# Fitting a nanobody to a phage gp6-like connector protein

How do you grip a surface where oily side chains sit right beside charges? That is the problem posed by our target, a phage gp6-like head-tail connector protein from Bacillales. The site spans helices and a loop, and a binder must cover its hydrocarbon without stranding polar groups away from water.

Here is the target: MDLELLKGFLRIDGSEDDEILAALITSAKNKMLRAGVPEPKDEGSKAQYDIAIMMQVKLEYDPLTGIEIDRLNKAITGTILQLREYGGERDSDIQSSKDIP

And here is the starting nanobody: EVQLVESGGGVVQPGGSLRLSCAASGFTISSYAMYWYRQAAGIERELIARINVVGQTHYVDSVKGRFTISRDNSENTMYLQMNSLRAEDTGLYYCAKLADYLDENGELTIWGQGTLVTVSS

Predicted structure:
């Protein structure tokens, strides 16, 4: 995950928070692994994965309202589910036991 | 197992203060953004305060300046200090964190059981 790409996404112009942002990226990657989504190798899935990472960092870093938090959580969840299906993991084994709100 | 247990609710007169506690177990509270929500009768549950992993805080306008979210990492506990309480602050107060993955019910947010705050004269 490129720190400069993240800073562009968050519209950050300085470097004062670079260490904090790097820690948030690592935390987001660990959360993706716990959700069953390892970092993809193909460019299409990697781009979607990076968006999910950036949305998770935005969730932690930006001052968001409850509505924005809910919308961002739903976007992250949808991206996780798409990446789990593309990553070759059988969605039916997981999906048949749970619905996503 | 992740659990959140709220306490400190009670009955208080307008202008009074309460301090709510949210004891966390099964995870390290400082590794997650933490939230306070409230639910008044007939209203959807609303976010009122947030503290993120780097300690930045955010509040809705209706509580800004009156409520303070904080956490004590050594006690693995989050707090909500509520000052200058008003009748409209009456409701069930929940602490919450985001799930690392979907729970068994498809929820992205993990909730405590809630603690009741009643502000009445």
């Amino acid at each position: 995950m490129d720190l400069e790409l993240l800073k562009g996404f968050l519209r950050i112009d300085g470097s004062e928070d670079d260490e904090i942002l790097a820690a948030l990226i690592t935390s987001a990657k660990n959360k993706m692994l716990r959700a069953g989504v390892p970092e993809p190798k193909d460019e299409g899935s990697k781009a979607q994965y990076d968006i999910a990472i950036m949305m998770q960092v935005k969730l932690e870093y930006d001052p968001l309202t409850g509505i924005e938090i809910d919308r961002l959580n739903k976007a992250i969840t949808g991206t996780i589910l798409q990446l789990r299906e593309y990553g070759g993991e059988r969605d039916s084994d997981i999906q048949s036991s749970k619905d996503i709100p | 197992e992740v659990q959140l247990v709220e306490s400190g609710g009670g009955v208080v007169q307008p202008g009074g203060s309460l301090r709510l506690s949210c004891a966390a177990s099964g995870f390290t509270i400082s590794s997650y953004a933490m939230y306070w929500y409230r639910q008044a009768a007939g209203i959807e549950r609303e976010l009122i305060a947030r503290i993120n992993v780097v300690g930045q805080t955010h509040y809705v306008d209706s509580v800004k300046g009156r409520f303070t979210i904080s956490r004590d990492n050594s006690e693995n506990t989050m707090y909500l200090q509520m000052n200058s309480l008003r009748a409209e602050d009456t409701g069930l107060y929940y602490c919450a964190k985001l799930a690392d993955y979907l729970d068994e019910n498809g929820e992205l947010t993990i909730w405590g059981q809630g603690t009741l705050v009643t502000v009445s004269s």

Every structure and outcome here is computed rather than measured. Each candidate makes swaps in the current lead, the best nanobody so far, mostly in its binding loops, CDR1, CDR2 and CDR3.

## 1. A33D and D100E

We begin with the binder's Ala33, in CDR1, which grazes target Glu60, and Asp100, in CDR3, which forms a salt bridge with target Arg34. Computed binding goes down sharply, and no reliable pose emerges. Placing a carboxylate beside Glu60 may cause repulsion, though either swap could be responsible.

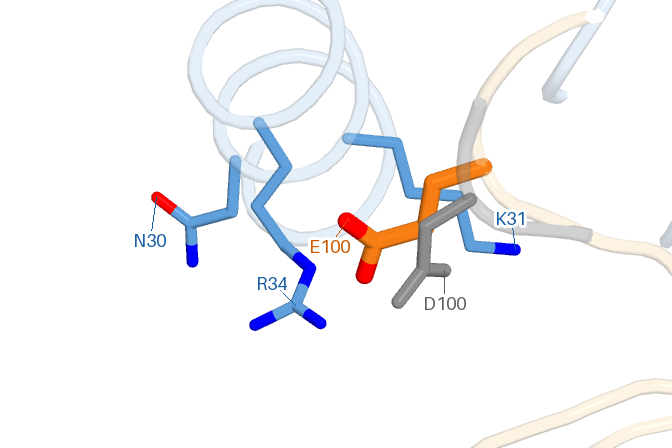
D100E is overlaid on the earlier pose, with the old side chain gray, the new one orange, and target Asn30, Lys31 and Arg34 blue. Throughout, dashed lines are the polar contacts of just the one model drawn; the discussion ignores those that don't recur across predictions.

## 2. N52Y and L98T

In CDR2, Asn52 lies against target Glu60 and hydrogen-bonds to its backbone, while CDR3's Leu98 rests on target Asn73. This candidate is far inferior by the score, and its placement is uncertain. Tyrosine probably cannot reproduce asparagine's compact hydrogen bond, and threonine has less reach than leucine.

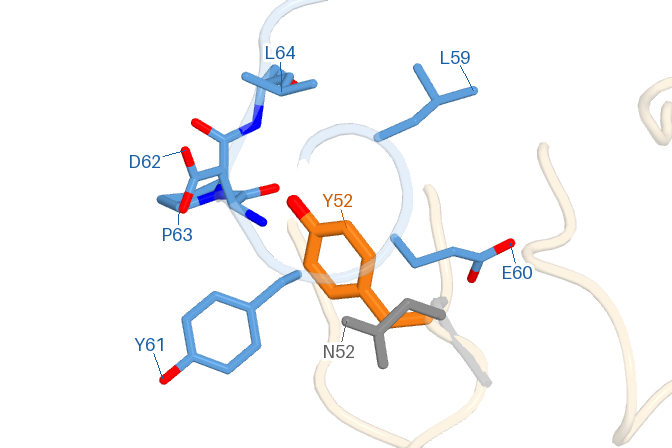
N52Y is overlaid on the earlier pose, beside target Leu59 through Leu64.

## 3. S31D and H58R

The binder's Ser31 has no lasting partner, whereas its His58 leans on Pro63 in the target's loop. Computed binding drops steeply, leaving no dependable complex to inspect. A flat ring may suit proline better than a flexible cation does, but the new aspartate could also be costly.

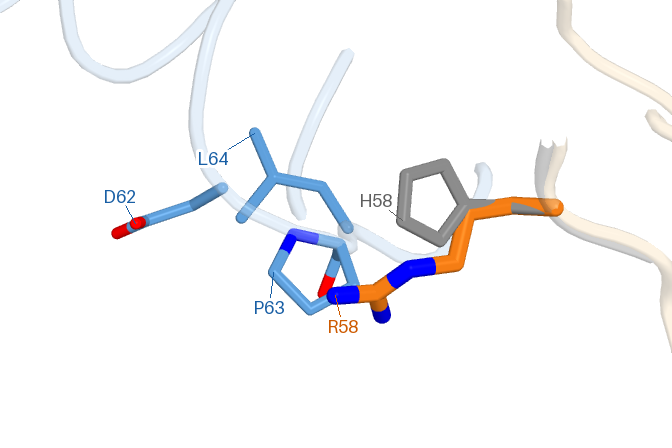
H58R is superimposed on the earlier pose, near target Asp62, Pro63 and Leu64.

## 4. D100E and E104D

Both CDR3 swaps preserve charge: Asp100, paired with target Arg34, gains a methylene, and Glu104, without a regular contact, loses one. The result is inferior by the score. The pose is unresolved, but side-chain length seems to matter, perhaps through the geometry of the salt bridge.

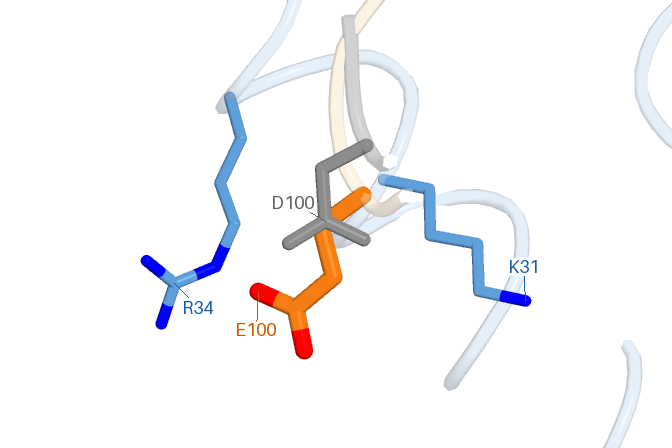
D100E appears with target Lys31 and Arg34.

## 5. A33Y and L108H

Now rings replace the binder's Ala33, at the edge of target Glu60, and CDR3's Leu108, which covers target Asn73 and Thr77. Computed binding goes down a long way, with no trustworthy arrangement. Tyrosine may be too bulky for its spot, or histidine too polar to stand in for leucine.

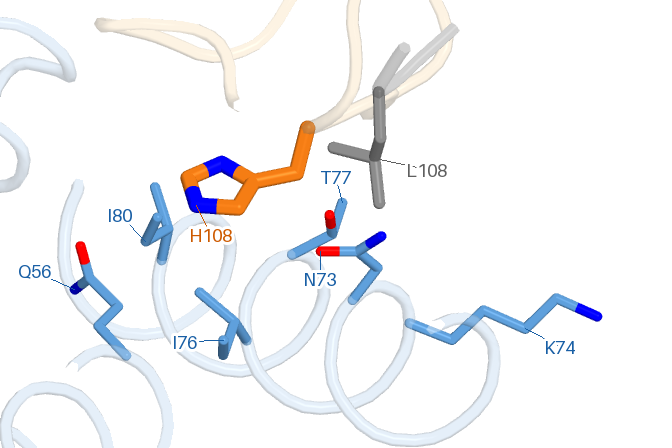
L108H is shown among target Asn73, Lys74, Ile76, Thr77 and Ile80.

## 6. Q56R and E107D

The binder's Gln56, in CDR2, brushes target Glu60 and Tyr61, and its Glu107 holds no steady contact. By the score, this pair is inferior. Arginine near an acid sounds attractive, but the model offers no settled pose to support a salt bridge or explain the loss.

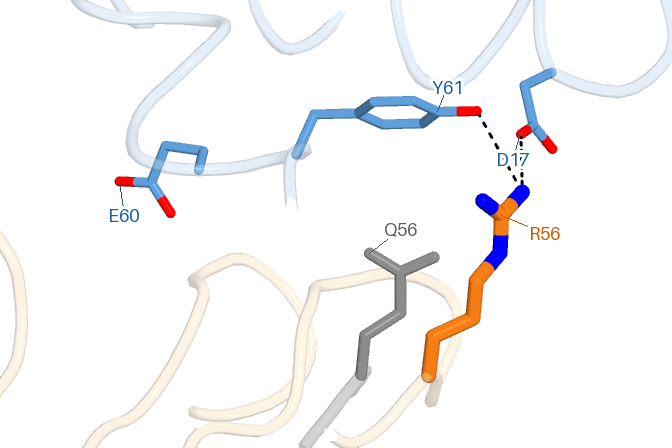
Q56R is drawn with target Asp17, Glu60 and Tyr61.

## 7. Y32F and Y101R

Next come two binder tyrosines: Tyr32 against target Lys31, and Tyr101 against target Ala35. Computed binding goes down, and the docking becomes uncertain. An arginine might be unwelcome near target Arg34, although the hydroxyl lost from Tyr32 could matter too.

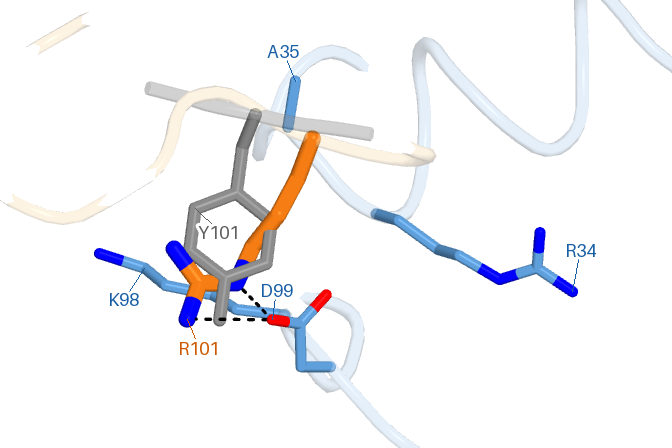
Y101R appears with target Arg34, Ala35, Lys98 and Asp99.

## 8. A33R and L98M

The binder's Ala33, just reaching target Glu60, becomes arginine, and its Leu98, on target Asn73, becomes methionine. The candidate is markedly inferior by the score and has no convincing pose. Both charges at position 33 have now accompanied large losses, hinting that charge fits poorly there, though neither was tested alone.

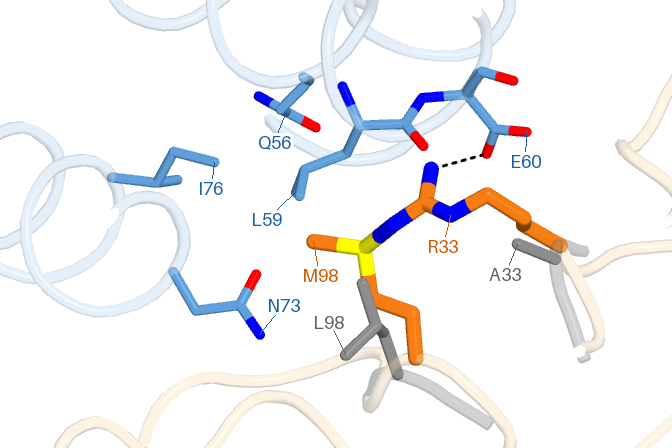
A33R and L98M are shown with target Gln56, Leu59, Glu60, Asn73 and Ile76.

## 9. S30D and H58R

In CDR1, Ser30 makes no consistent contact, and in CDR2, His58 sits on target Pro63. Computed binding falls heavily, without a credible pose. A second large loss involving H58R casts suspicion on removing the ring, but both candidates also add an acid to CDR1.

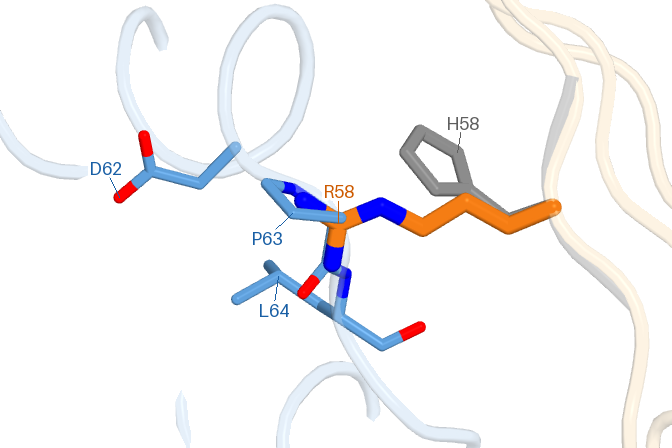
H58R is laid onto the earlier pose, beside target Asp62, Pro63 and Leu64.

## 10. S30D and Q56R

This pairing changes the binder's unengaged Ser30 and its Gln56, which skims target Glu60 and Tyr61. It is inferior by the score, and its placement is again doubtful. With S30D common to both, the milder loss than in candidate 9 suggests that arginine costs less at position 56 than at 58.

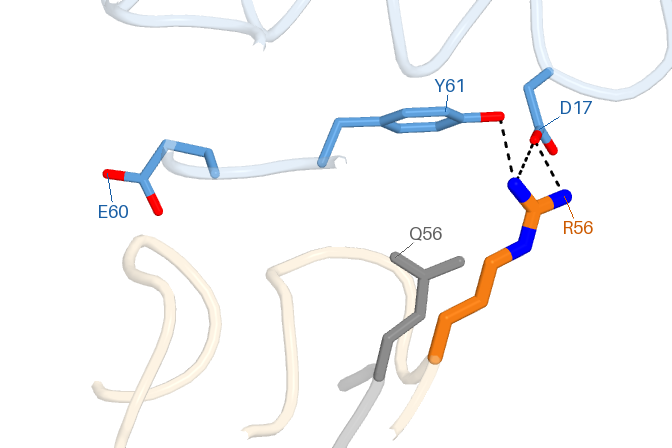
Q56R appears alongside target Asp17, Glu60 and Tyr61.

## 11. Q56L and L102I

Take the binder's Gln56 again, lightly touching target Glu60 and Tyr61, and make it leucine. Its Leu102, on target Thr77, becomes isoleucine. Computed binding goes up sharply, and both swaps pass into the current lead.

Leu56 only grazes target Ile20. Ile102 spreads over target Thr77, Ile80 and Leu81, and its backbone hydrogen-bonds to target Arg84. Elsewhere, binder Arg50 gains a hydrogen bond to the backbone of target Glu60, and the backbone of binder Leu108 gains one to target Asn73, while binder Val54 leaves target Ile20. Better matching of hydrocarbon surfaces is a plausible reason, but we cannot divide the credit.

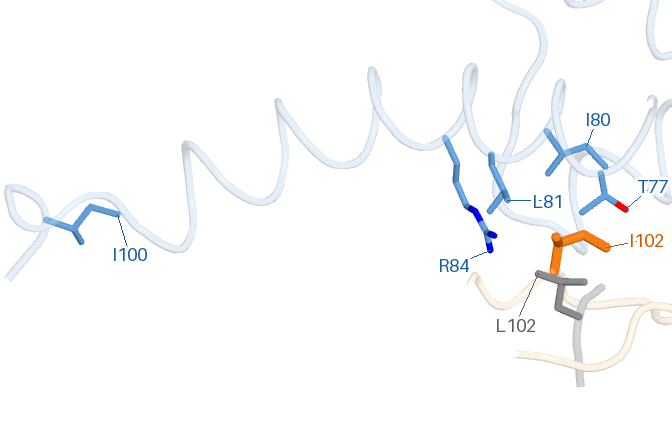
L102I is shown with target Thr77, Ile80, Leu81, Arg84 and Ile100.

## 12. A33L and L108F

In the current lead, Ala33 still skims target Glu60, while Leu108 rests on target Lys74 and Thr77 and bonds through its backbone to target Asn73. Enlarging both gives a candidate far inferior by the score.

The nanobody shifts. Its Leu33 meets target Leu59 and Glu60, and its Tyr101 settles on target Ala35, but Phe108 keeps only Lys74. The rigid ring may fit this helix poorly, since that is where contacts disappear.

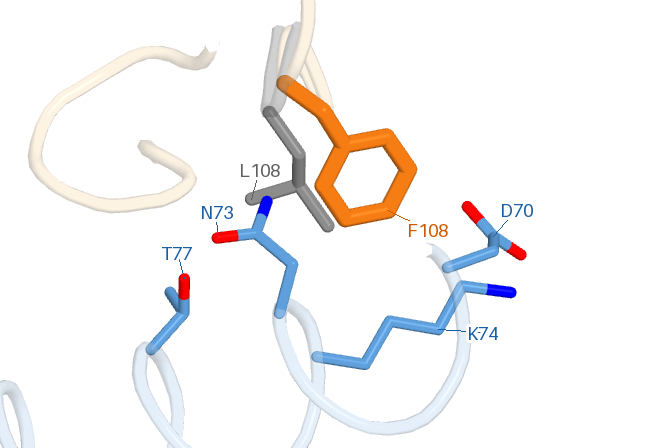
L108F is drawn with target Asp70, Asn73, Lys74 and Thr77.

## 13. V53W and A99E

The binder's Val53 presses against target Glu60 and hydrogen-bonds to it through its own backbone, while its Ala99 has no stable partner. Computed binding goes down steeply, and the pose cannot be trusted. Tryptophan's bulk could push that backbone out of reach, though the added acid is also a suspect.

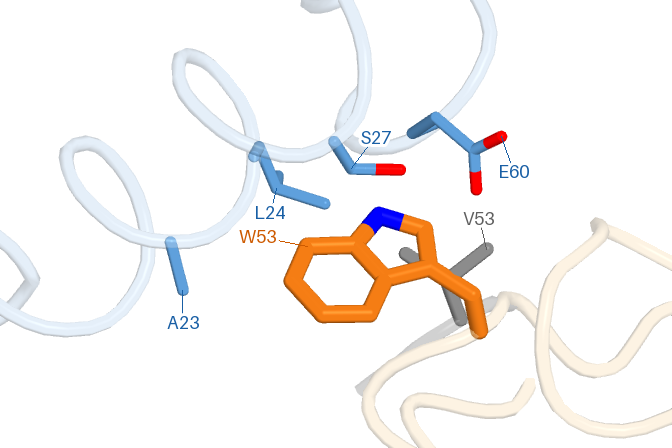
V53W is overlaid on the earlier pose, with target Ala23, Leu24, Ser27 and Glu60.

## 14. R50H and E104Q

Binder Arg50 hydrogen-bonds to the backbone of target Leu59, Glu60 and Asp62, and binder Glu104 now lies on target Leu81. By the score, the swapped version is greatly inferior.

The pose moves: His50 touches target Leu64 instead, and Gln104 has no regular contact. Binder Val53 and Leu108 lose their backbone hydrogen bonds, and binder Val54 comes off target Leu24. Histidine probably lacks the reach to serve those backbone carbonyls as arginine does.

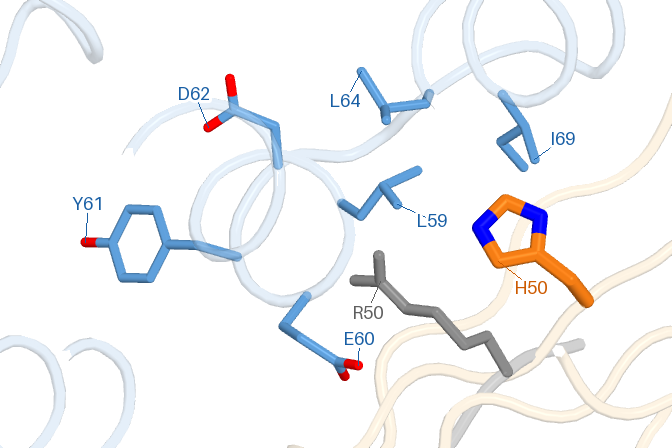
R50H appears with target Leu59 through Asp62, Leu64 and Ile69.

## 15. V53N and H58L

Both swaps fall in CDR2, where Val53 holds target Glu60 and His58 meets target Pro63. Computed binding drops a long way, with no clear docking. Asparagine may pack less well than valine, and leucine may be a poor substitute for a flat ring against proline.

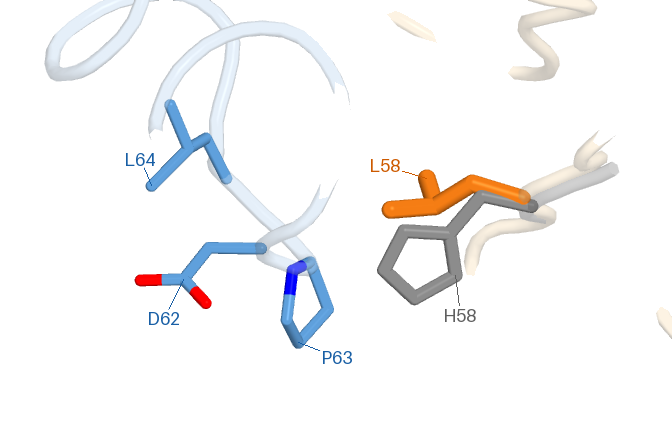
H58L is superimposed on the earlier pose, near target Asp62, Pro63 and Leu64.

## 16. S31N and R50M

The binder's Ser31 now brushes target Arg34, and its Arg50 bonds to the target backbone at Leu59, Glu60 and Asp62. This candidate proves far inferior by the score.

Asn31 grazes target Leu24, and Met50 rests on target Pro63. In CDR3, Leu98, Ile102 and Leu108 lose interactions with target Asn73, Arg84 and Thr77, respectively. Methionine's side chain is long but donates no hydrogen bonds, so length alone seems insufficient.

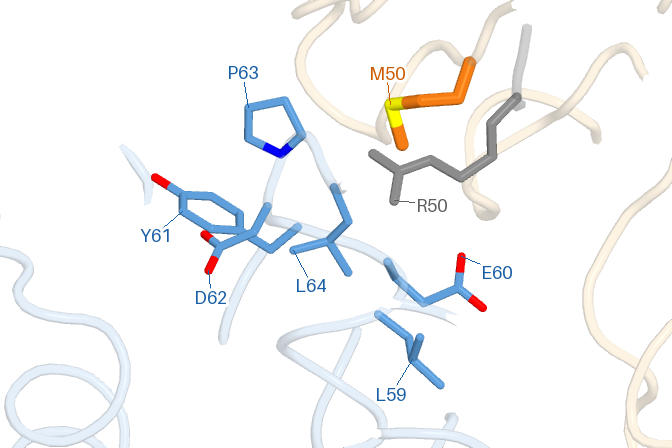
R50M is shown beside target Leu59 through Leu64.

## 17. S31D and T109L

These binder positions are peripheral: Ser31 just reaches target Arg34, and Thr109 skims target Asn73. Computed binding goes down sharply, and no reliable complex is predicted. Such faint contacts do not explain so large a loss.

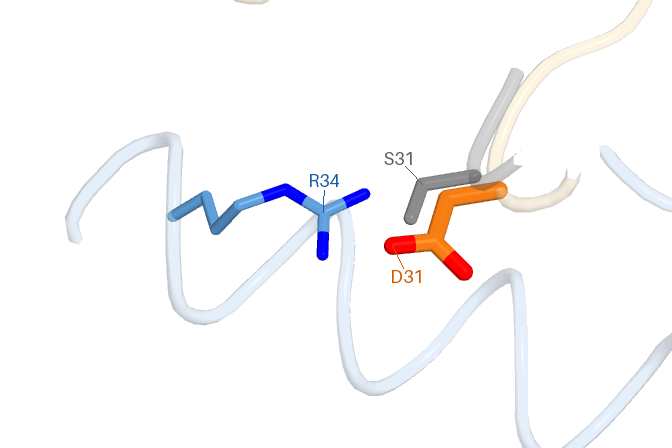
S31D is drawn with target Arg34.

## 18. Y35F and Y101L

CDR1's Tyr35 lies on target Ile69, while CDR3's Tyr101 now only grazes target Arg84. The candidate is superior by the score and becomes the current lead, carrying both swaps.

Phe35 keeps Ile69, and Leu101 nestles against target Ile80, Leu81 and Arg84. Binder Tyr32 and Arg50 gain packing on target Arg34 and Ile69, respectively, although the hydrogen bonds from Arg50 to target Glu60 and from binder Ile102 to target Arg84 disappear. Leucine plausibly suits this oily helix face, and dropping a hydroxyl beside Ile69 may also help.

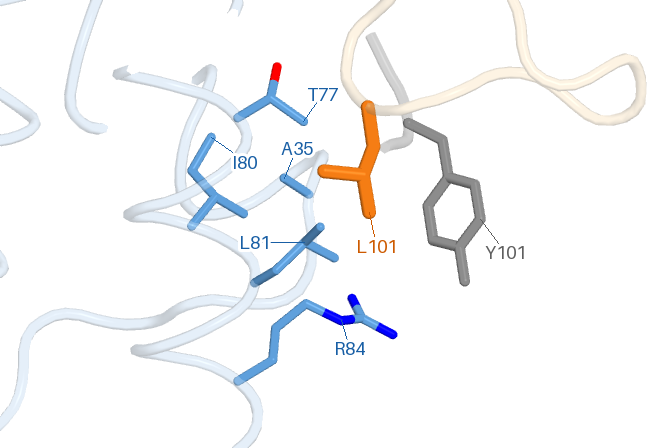
Y101L appears among target Ala35, Thr77, Ile80, Leu81 and Arg84.

## 19. A33L and I102L

The binder's Ala33 remains at the fringe of target Glu60, and its Ile102 no longer has a steady partner. With leucine at both positions, computed binding goes up, and both swaps are kept.

Leu33 lies against target Leu59, and Leu102 brushes target Thr77, while binder Arg50 loses its hydrogen bond to Leu59. The new contact between leucines may explain the gain. It also suggests that candidate 12 suffered from L108F or from its different background.

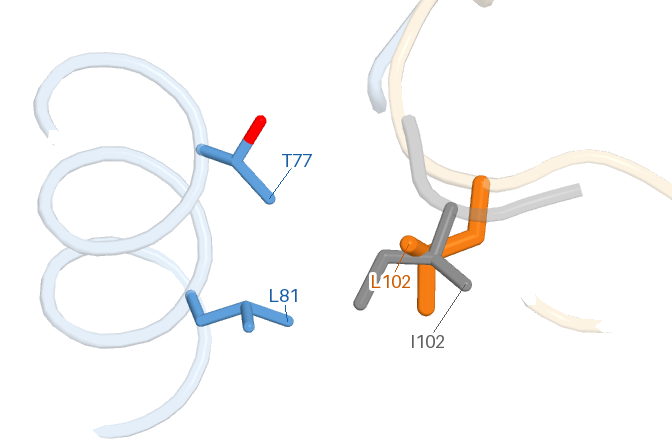
I102L is shown with target Thr77 and Leu81.

## What this target wants

The best design overall is candidate 19: EVQLVESGGGVVQPGGSLRLSCAASGFTISSYLMFWYRQAAGIERELIARINVVGLTHYVDSVKGRFTISRDNSENTMYLQMNSLRAEDTGLYYCAKLADLLDENGELTIWGQGTLVTVSS

It is far superior to the start by the score, with a confidently predicted interface. Position 102 has returned to leucine, so the net swaps are A33L, Y35F, Q56L and Y101L.

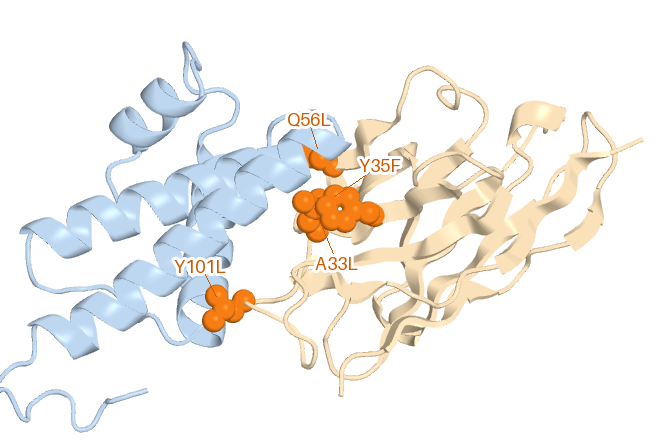
The whole final complex shows the target in pale blue and the binder in pale orange, with side chains that differ from the start as orange spheres.

The predictions favor nonpolar side chains, especially leucine, on the target's hydrocarbon patches. Binder Leu33, Phe35, Val54 and Leu56 cover target Leu59, Ile69, Leu24 and Ile20, respectively. Along one target helix, CDR3 places Leu98 on Asn73, Leu108 on Lys74 and Thr77, and Leu101 on Ile80, Leu81 and Arg84. The framework's Leu47 rests on target Gly66.

They also favor keeping the specific anchors: binder Asn52 and the backbone of Val53 hydrogen-bonding to target Glu60, binder Tyr32 and Asp100 holding target Arg34, and the ring of binder His58 on target Pro63. Binder Arg50 looks worth retaining, since both replacements accompany large losses, though it is not among the final design's main contacts.

They argue against new charges at binder positions 30, 31, 33, 56 and 58, a longer acid at 100, and rings at 52, 53 or 108. Because the swaps come in pairs, each preference is an inference. Taken together, the predictions favor preserving the polar anchors and filling in around them with well-fitted hydrocarbon.